Interviewer: What is the target?

Designer: A transcriptional regulator from Dyella, possibly just one domain of it. The site is largely helical, with neighbouring strands and a loop.

Interviewer: The target's sequence is: MQRRAEDVVGMLKAVGNQNRLLLLCQMLDGKRSVNDLAETLGVAQSVVSQHLSLLRREGLVQGRREGQSIYYRISDERVHALMAALHEVLCKR

The starting binder, a nanobody numbered sequentially along its chain, is: QVQLVETGGGLVQAGGSLRLSCVASGGTFSLIAMGWFRQAPGKERDFVAGIIVKSGTTYYQDSVKGRFTISRDNAKNTVYLQMNSLKPEDTAVYYCKAYVRIDPDGWYYQFVWGRGTLVTVSS

The two are predicted to dock like this:
Amino acid sequence: MQRRAEDVVGMLKAVGNQNRLLLLCQMLDGKRSVNDLAETLGVAQSVVSQHLSLLRREGLVQGRREGQSIYYRISDERVHALMAALHEVLCKR
Amino acid sequence: QVQLVETGGGLVQAGGSLRLSCVASGGTFSLIAMGWFRQAPGKERDFVAGIIVKSGTTYYQDSVKGRFTISRDNAKNTVYLQMNSLKPEDTAVYYCKAYVRIDPDGWYYQFVWGRGTLVTVSS
Repeated sequence: MQRRAEDVVGMLKAVGNQNRLLLLCQMLDGKRSVNDLAETLGVAQSVVSQHLSLLRREGLVQGRREGQSIYYRISDERVHALMAALHEVLCKR
Repeated sequence: QVQLVETGGGLVQAGGSLRLSCVASGGTFSLIAMGWFRQAPGKERDFVAGIIVKSGTTYYQDSVKGRFTISRDNAKNTVYLQMNSLKPEDTAVYYCKAYVRIDPDGWYYQFVWGRGTLVTVSS
């Protein structure tokens, strides 16, 4: 019980940020590079990298190098389910 | 290619009931979430009800809570919407939407929409 609650709180804190929610929206349909995410959100790549680093440390996204780019995907099923439920309200704007 | 097919729509009098079905098929995939949306003439498509497949957690738009029930049959990749106490304002095309994982490693997901099924509630 207590360990499960602490894990959920950690996940909620990690996703409870406007930029991180928007990044997760962009990764729902598949993997995205840091450059693609930065262009889509209209922010610097360093800002994207900082948010992705936090999400990765919490185990919520996973990075993989492909050529000269690093691609990220959502790696936590709870985050997939949460973002899918919110997709029409949060991600379609 | 994953496809969703809705059935069970039709004409019913106010106060009546209908049960919609949505069957997911096509290749190998895992269902993550499913839901029902509806679109009345001249209006935007609205959320109705959803379910997170693994946990069984359900959630509803306030206007249908207590009247509509979403449920699933995991063995058949099928989601149902039981609609009771129907009102004329429930008249709409009802769409099923799913979020599926295509690959076992979790790098390819997609949202899929069904074609819709018409529900008409007469006064």

How do they meet?

Designer: The binder's CDR3 reaches target Leu28, Arg73 and His80, while CDR1 and CDR2 cover target Ala81 and Ala85. Every structure and binding outcome here is computed, and none is measured.

Interviewer: The first trial mutates the binder with methionine in place of Tyr59 and aspartate in place of Trp107. What would you anticipate?

Designer: A steep predicted decline, with no reliable pose. In the starting design, Tyr59 in CDR2 rests on target Ala85, and Trp107 in CDR3 lies against target Lys31, Arg64 and Arg73. Aspartate suits their charge but lacks the broad ring, though either mutation could be responsible.

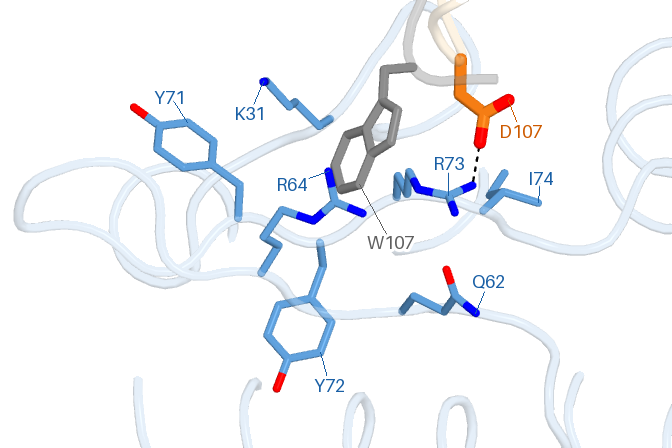
Aspartate in place of Trp107 near target Lys31, Arg64 and Arg73, with the old side chain gray, the new one orange and the target's residues blue. The close-ups each come from a single predicted structure, whose polar contacts are dashed; the text goes by what most predictions agree on, which may be fewer bonds.

Interviewer: Is arginine in place of Tyr59 an upgrade?

Designer: Yes, a predicted upgrade, and it becomes the current lead. Where tyrosine leans on target Ala85, arginine hydrogen-bonds to that residue's backbone and packs against Leu86. Its long, polar-tipped chain seems suited to both jobs. Binder Ile32 and Ile52 also gain packing, although Tyr109 loses its hydrogen bond to target His80.

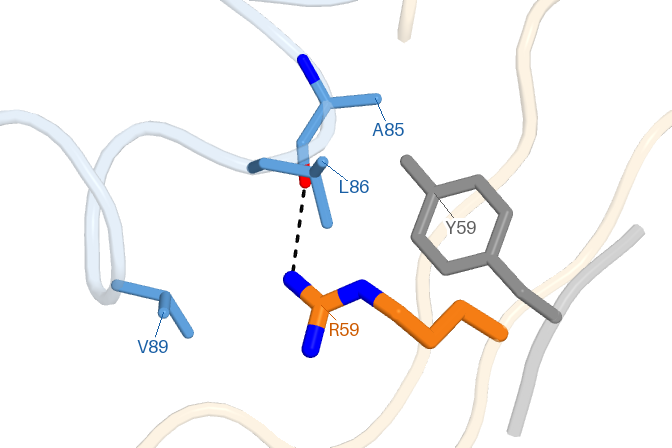
Arginine in place of Tyr59, beside target Ala85 and Leu86.

Interviewer: Is serine in place of Gly106 bad news?

Designer: Yes, predicted binding suffers badly, and no dependable pose emerges. This CDR3 glycine hydrogen-bonds through its backbone to target Arg73. The loop may need a conformation that a side chain hinders.

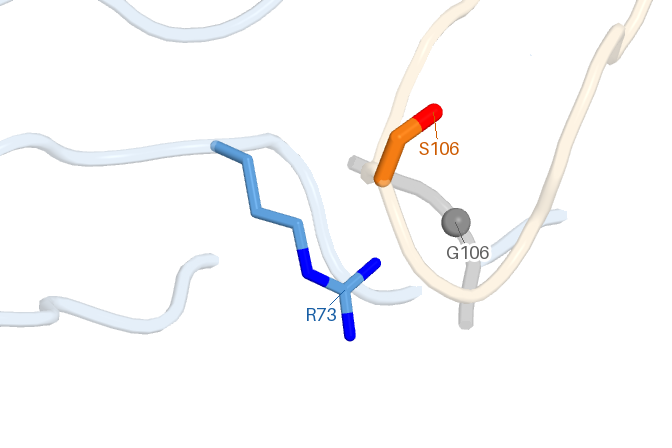
Serine in place of Gly106, overlaid on the earlier design's pose near target Arg73.

Interviewer: Would glycine in place of Ile32, with glutamine in place of Ile52, loosen the hold?

Designer: Yes, sharply in the prediction, leaving the placement uncertain. Ile32 in CDR1 touches target Glu77 and Ala81, and Ile52 in CDR2 covers target Ala81 and Ala85. Removing one side chain and making the other polar probably strips those alanines of hydrophobic cover.

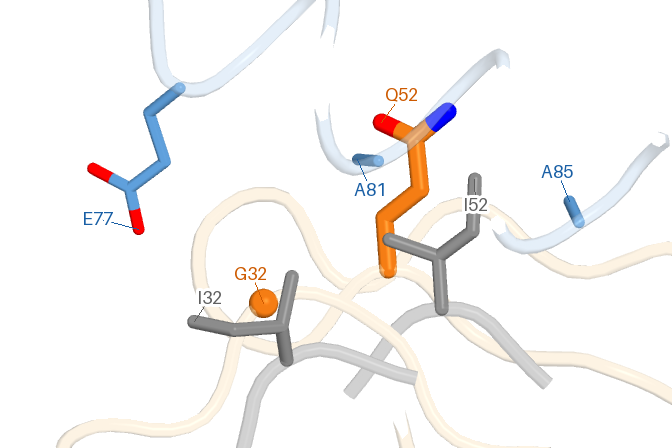
Glycine in place of Ile32 and glutamine in place of Ile52, near target Glu77, Ala81 and Ala85.

Interviewer: What would you anticipate from phenylalanine in place of Ile52 and glutamine in place of Tyr99?

Designer: A large predicted decline, without a convincing pose. Tyr99 in CDR3 packs against target Leu28, His80 and Ala84, and hydrogen-bonds to His80 and the Leu28 backbone. Glutamine lacks its ring, while phenylalanine might crowd the target helix. This trial cannot separate the effects.

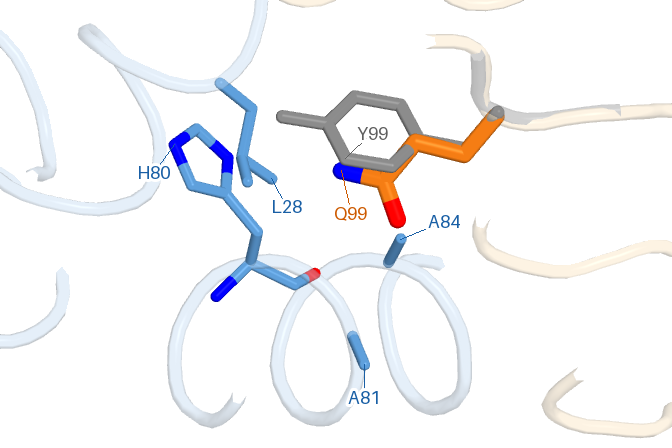
Glutamine in place of Tyr99, overlaid on the earlier design's pose near target Leu28, His80 and Ala84.

Interviewer: Is tyrosine in place of Arg59, with arginine in place of Tyr99, an upgrade?

Designer: No, it's a major predicted downgrade, with no trustworthy pose. Position 59 reverts to a residue that docks in the starting design, so I suspect position 99. A flexible, charged chain seems a poor substitute for a ring between target Leu28 and Ala84.

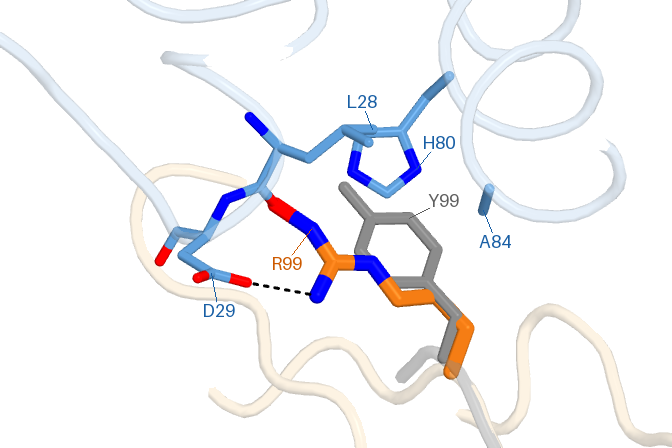
Arginine in place of Tyr99, near target Leu28, His80 and Ala84.

Interviewer: Is alanine in place of Gly106, plus phenylalanine in place of Tyr109, bad news?

Designer: Yes, predicted binding falls heavily and the pose is unresolved. In the current lead, Tyr109 in CDR3 packs on target His80 and hydrogen-bonds to Glu77. Phenylalanine lacks the hydroxyl, but given the serine result, replacing the glycine might be enough by itself.

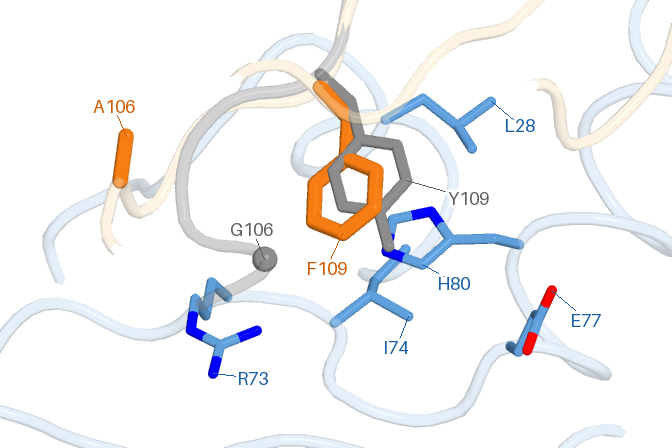
Alanine in place of Gly106 and phenylalanine in place of Tyr109, near target Arg73, Glu77 and His80.

Interviewer: Would lysine in place of Ser30, with tyrosine in place of Arg59, loosen the hold?

Designer: Yes, it's predicted to loosen. Ser30 in CDR1 has no lasting contact, whereas lysine forms a salt bridge with target Glu77. Tyrosine, however, trades arginine's backbone hydrogen bond and Leu86 contact for packing on target Ala85. Binder Ile52 loses Ala85, and Tyr109 switches its hydrogen bond from Glu77 to His80. The new bridge apparently cannot offset losing arginine.

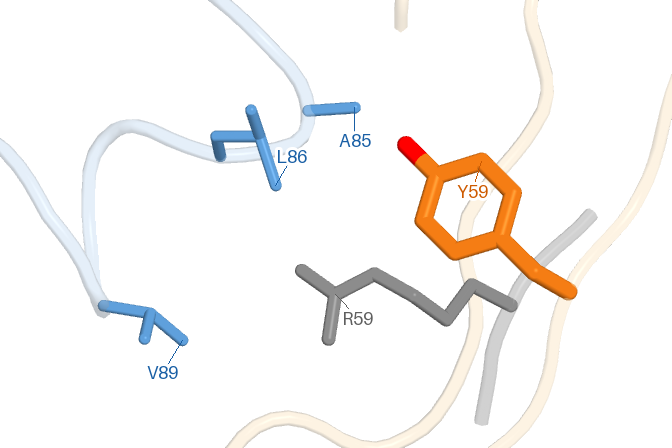
Tyrosine in place of Arg59, beside target Ala85 and Leu86.

Interviewer: What would you anticipate from leucine in place of Lys97?

Designer: A severe predicted decline, with no credible pose. At the base of CDR3, Lys97 hydrogen-bonds to target His87 and forms a salt bridge with Glu88. Leucine can do neither, and may leave that acid without a partner.

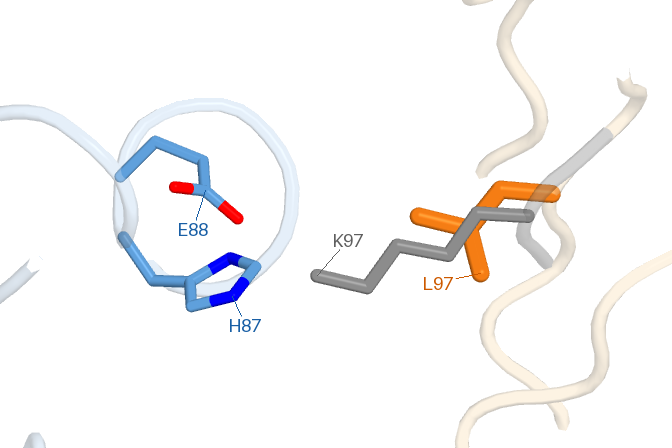
Leucine in place of Lys97, near target His87 and Glu88.

Interviewer: Is glutamine in place of Tyr99, on its own, an upgrade?

Designer: No, it's a large predicted downgrade, again without a settled pose. So this mutation is damaging even with Ile52 intact. Glutamine can hydrogen-bond, but probably cannot match the ring's reach and packing across target Leu28, His80 and Ala84.

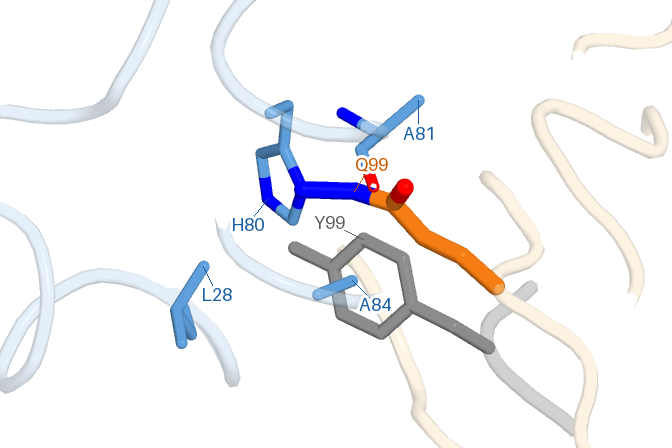
Glutamine in place of Tyr99, near target Leu28, His80 and Ala84.

Interviewer: Is valine in place of Ile52, with tyrosine in place of Phe111, bad news?

Designer: Yes, very bad for predicted binding, and the docking is uncertain. Phe111 in CDR3 nestles against target Leu28, Ala84 and His87, where an added hydroxyl may not fit. Valine also shortens the reach toward target Ala81 and Ala85. Either could matter.

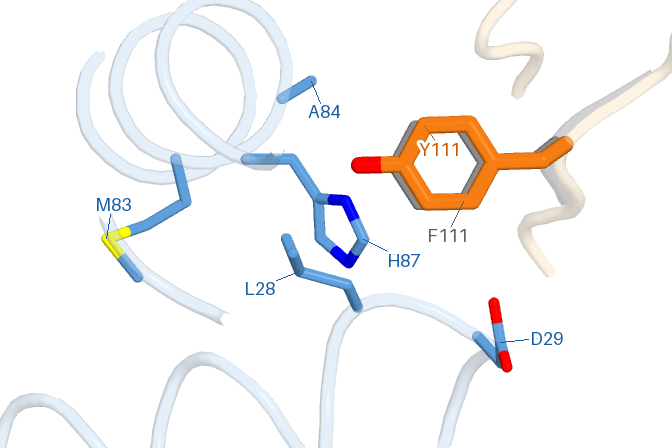
Tyrosine in place of Phe111, near target Leu28, Ala84 and His87.

Interviewer: Would proline in place of Asp105 and leucine in place of Tyr109 loosen the hold?

Designer: Yes, greatly in the prediction, with no clear pose. The backbone of Asp105 in CDR3 hydrogen-bonds to target Arg73, and proline could distort that turn. Leucine gives up the ring on target His80 and the hydroxyl near Glu77. Neither mutation is tested alone.

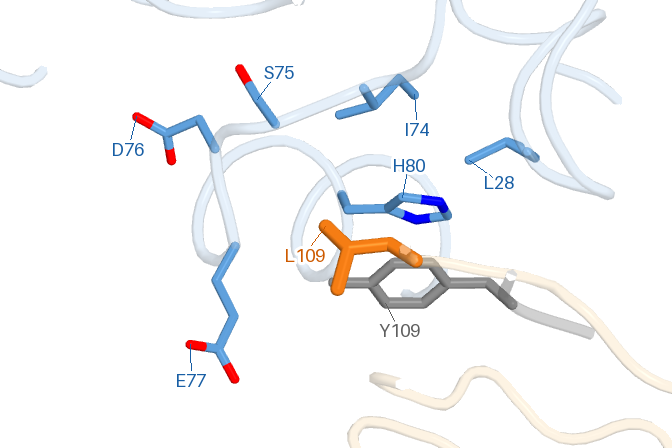
Leucine in place of Tyr109, near target Glu77 and His80.

Interviewer: What would you anticipate from valine in place of Ala33 and leucine in place of Tyr108?

Designer: A predicted improvement, and both mutations carry into the current lead. Ala33 in CDR1 only grazes target Ala84, while valine packs against Ala81, Ala84 and Ala85. Position 108 in CDR3 has no persistent contact either way, so better filling by valine is the likelier explanation, though it isn't isolated. Target Glu88 also gains packing from framework Phe47 and a salt bridge from binder Arg59, while Lys97 loses its bonds to His87 and Glu88.

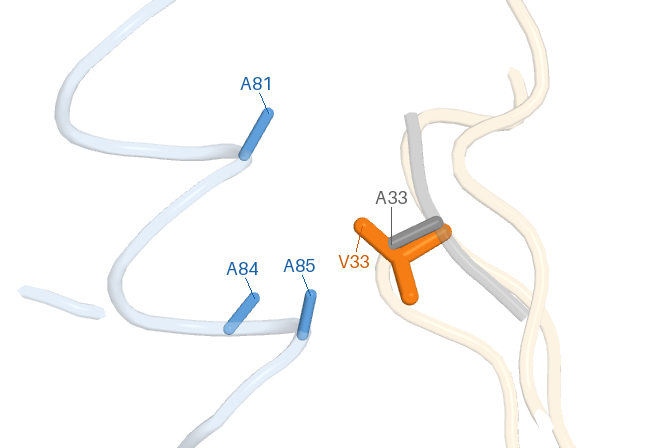
Valine in place of Ala33, beside target Ala81, Ala84 and Ala85.

Interviewer: Is tyrosine in place of Arg59, with phenylalanine in place of Tyr99, an upgrade?

Designer: No, it's a steep predicted downgrade. Phenylalanine keeps the packing on target Leu28, His80 and Ala84 but loses the hydrogen bonds. Tyrosine merely brushes target Leu82, giving up arginine's contacts with Ala85, Leu86 and Glu88. Binder Lys54 and Lys97 pick up salt bridges, but Ile32, Val33 and Phe47 lose some packing. Both mutations plausibly contribute.

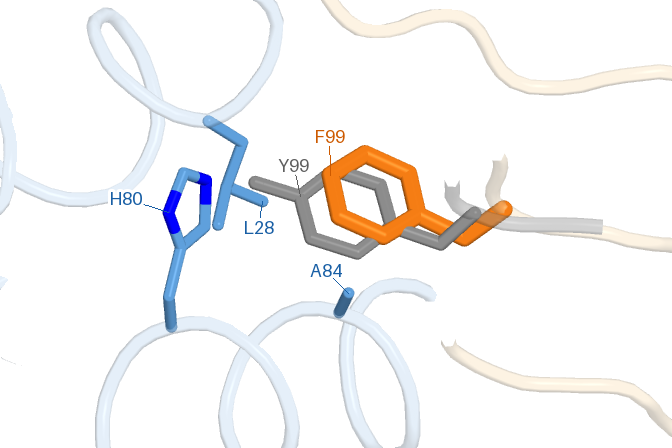
Phenylalanine in place of Tyr99, beside target Leu28, His80 and Ala84.

Interviewer: Is serine in place of Lys54 bad news?

Designer: No, the prediction is neutral, and the current lead stays. Neither residue at this CDR2 position keeps a contact with the target. Binder Ile32 loses its touch on target Glu77, with little apparent cost.

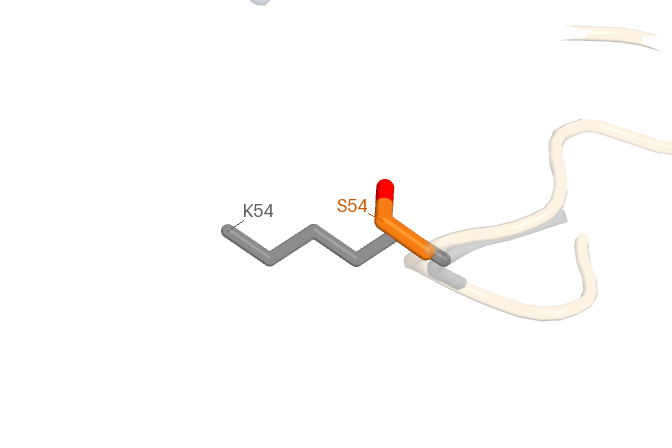
Serine in place of Lys54, with no target residue close enough to draw.

Interviewer: Would threonine in place of Ser55 loosen the hold?

Designer: No, the predicted hold is about the same, and the mutation isn't kept. This CDR2 position engages the target neither before nor after, so the extra methyl probably has nothing to pack against.

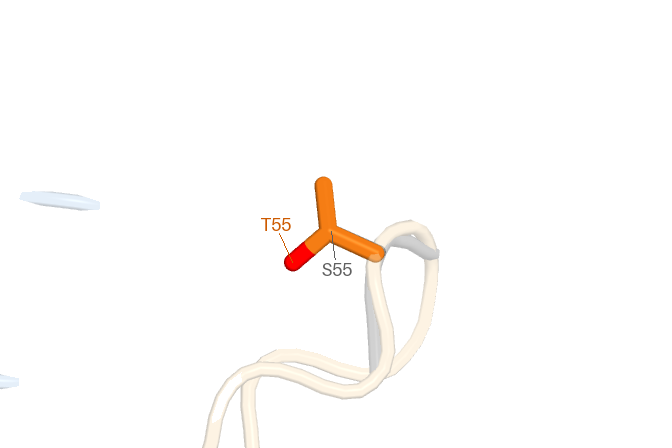
Threonine in place of Ser55, with no target residue close enough to draw.

Interviewer: Which design comes out best?

Designer: The one with valine in place of Ala33, arginine in place of Tyr59 and leucine in place of Tyr108. Its predicted binding is far better than the start's, with moderate confidence in the interface.

Its sequence is: QVQLVETGGGLVQAGGSLRLSCVASGGTFSLIVMGWFRQAPGKERDFVAGIIVKSGTTRYQDSVKGRFTISRDNAKNTVYLQMNSLKPEDTAVYYCKAYVRIDPDGWLYQFVWGRGTLVTVSS

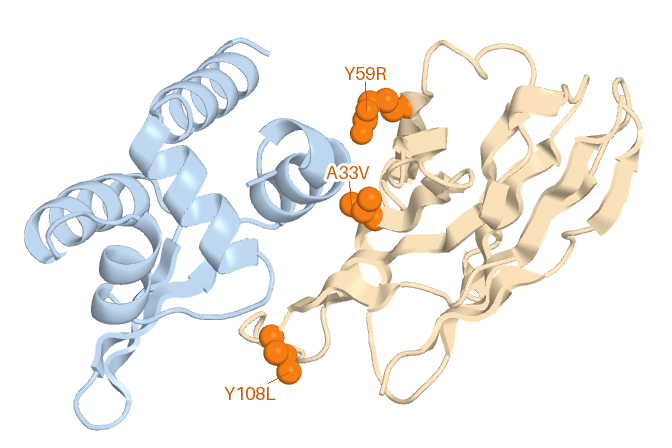
The whole final complex, with the target pale blue, the binder pale orange and the side chains that differ from the start as orange spheres.

Interviewer: So what does this target want from a binder?

Designer: The predictions favor compact hydrophobic cover over target Ala81, Ala84 and Ala85, supplied by binder Ile32, Val33 and Ile52. They favor arginine at binder position 59, reaching the target's Ala85 backbone, Leu86 and Glu88. Around target Leu28 and His80, they favor binder Tyr99, with both ring and hydroxyl, flanked by Tyr109 and Phe111. Binder Asp105, Gly106 and Trp107 hold the region around target Arg73, and Arg101 pairs with target Glu77. Support for several of these rests on contacts or paired mutations alone.

They argue against a side chain at binder position 106, glutamine at 99, and leucine at 97, at least while that lysine partners target Glu88. Extra salt bridges do not appear to compensate for losing central contacts, and the small changes at binder positions 54 and 55 offer no predicted gain.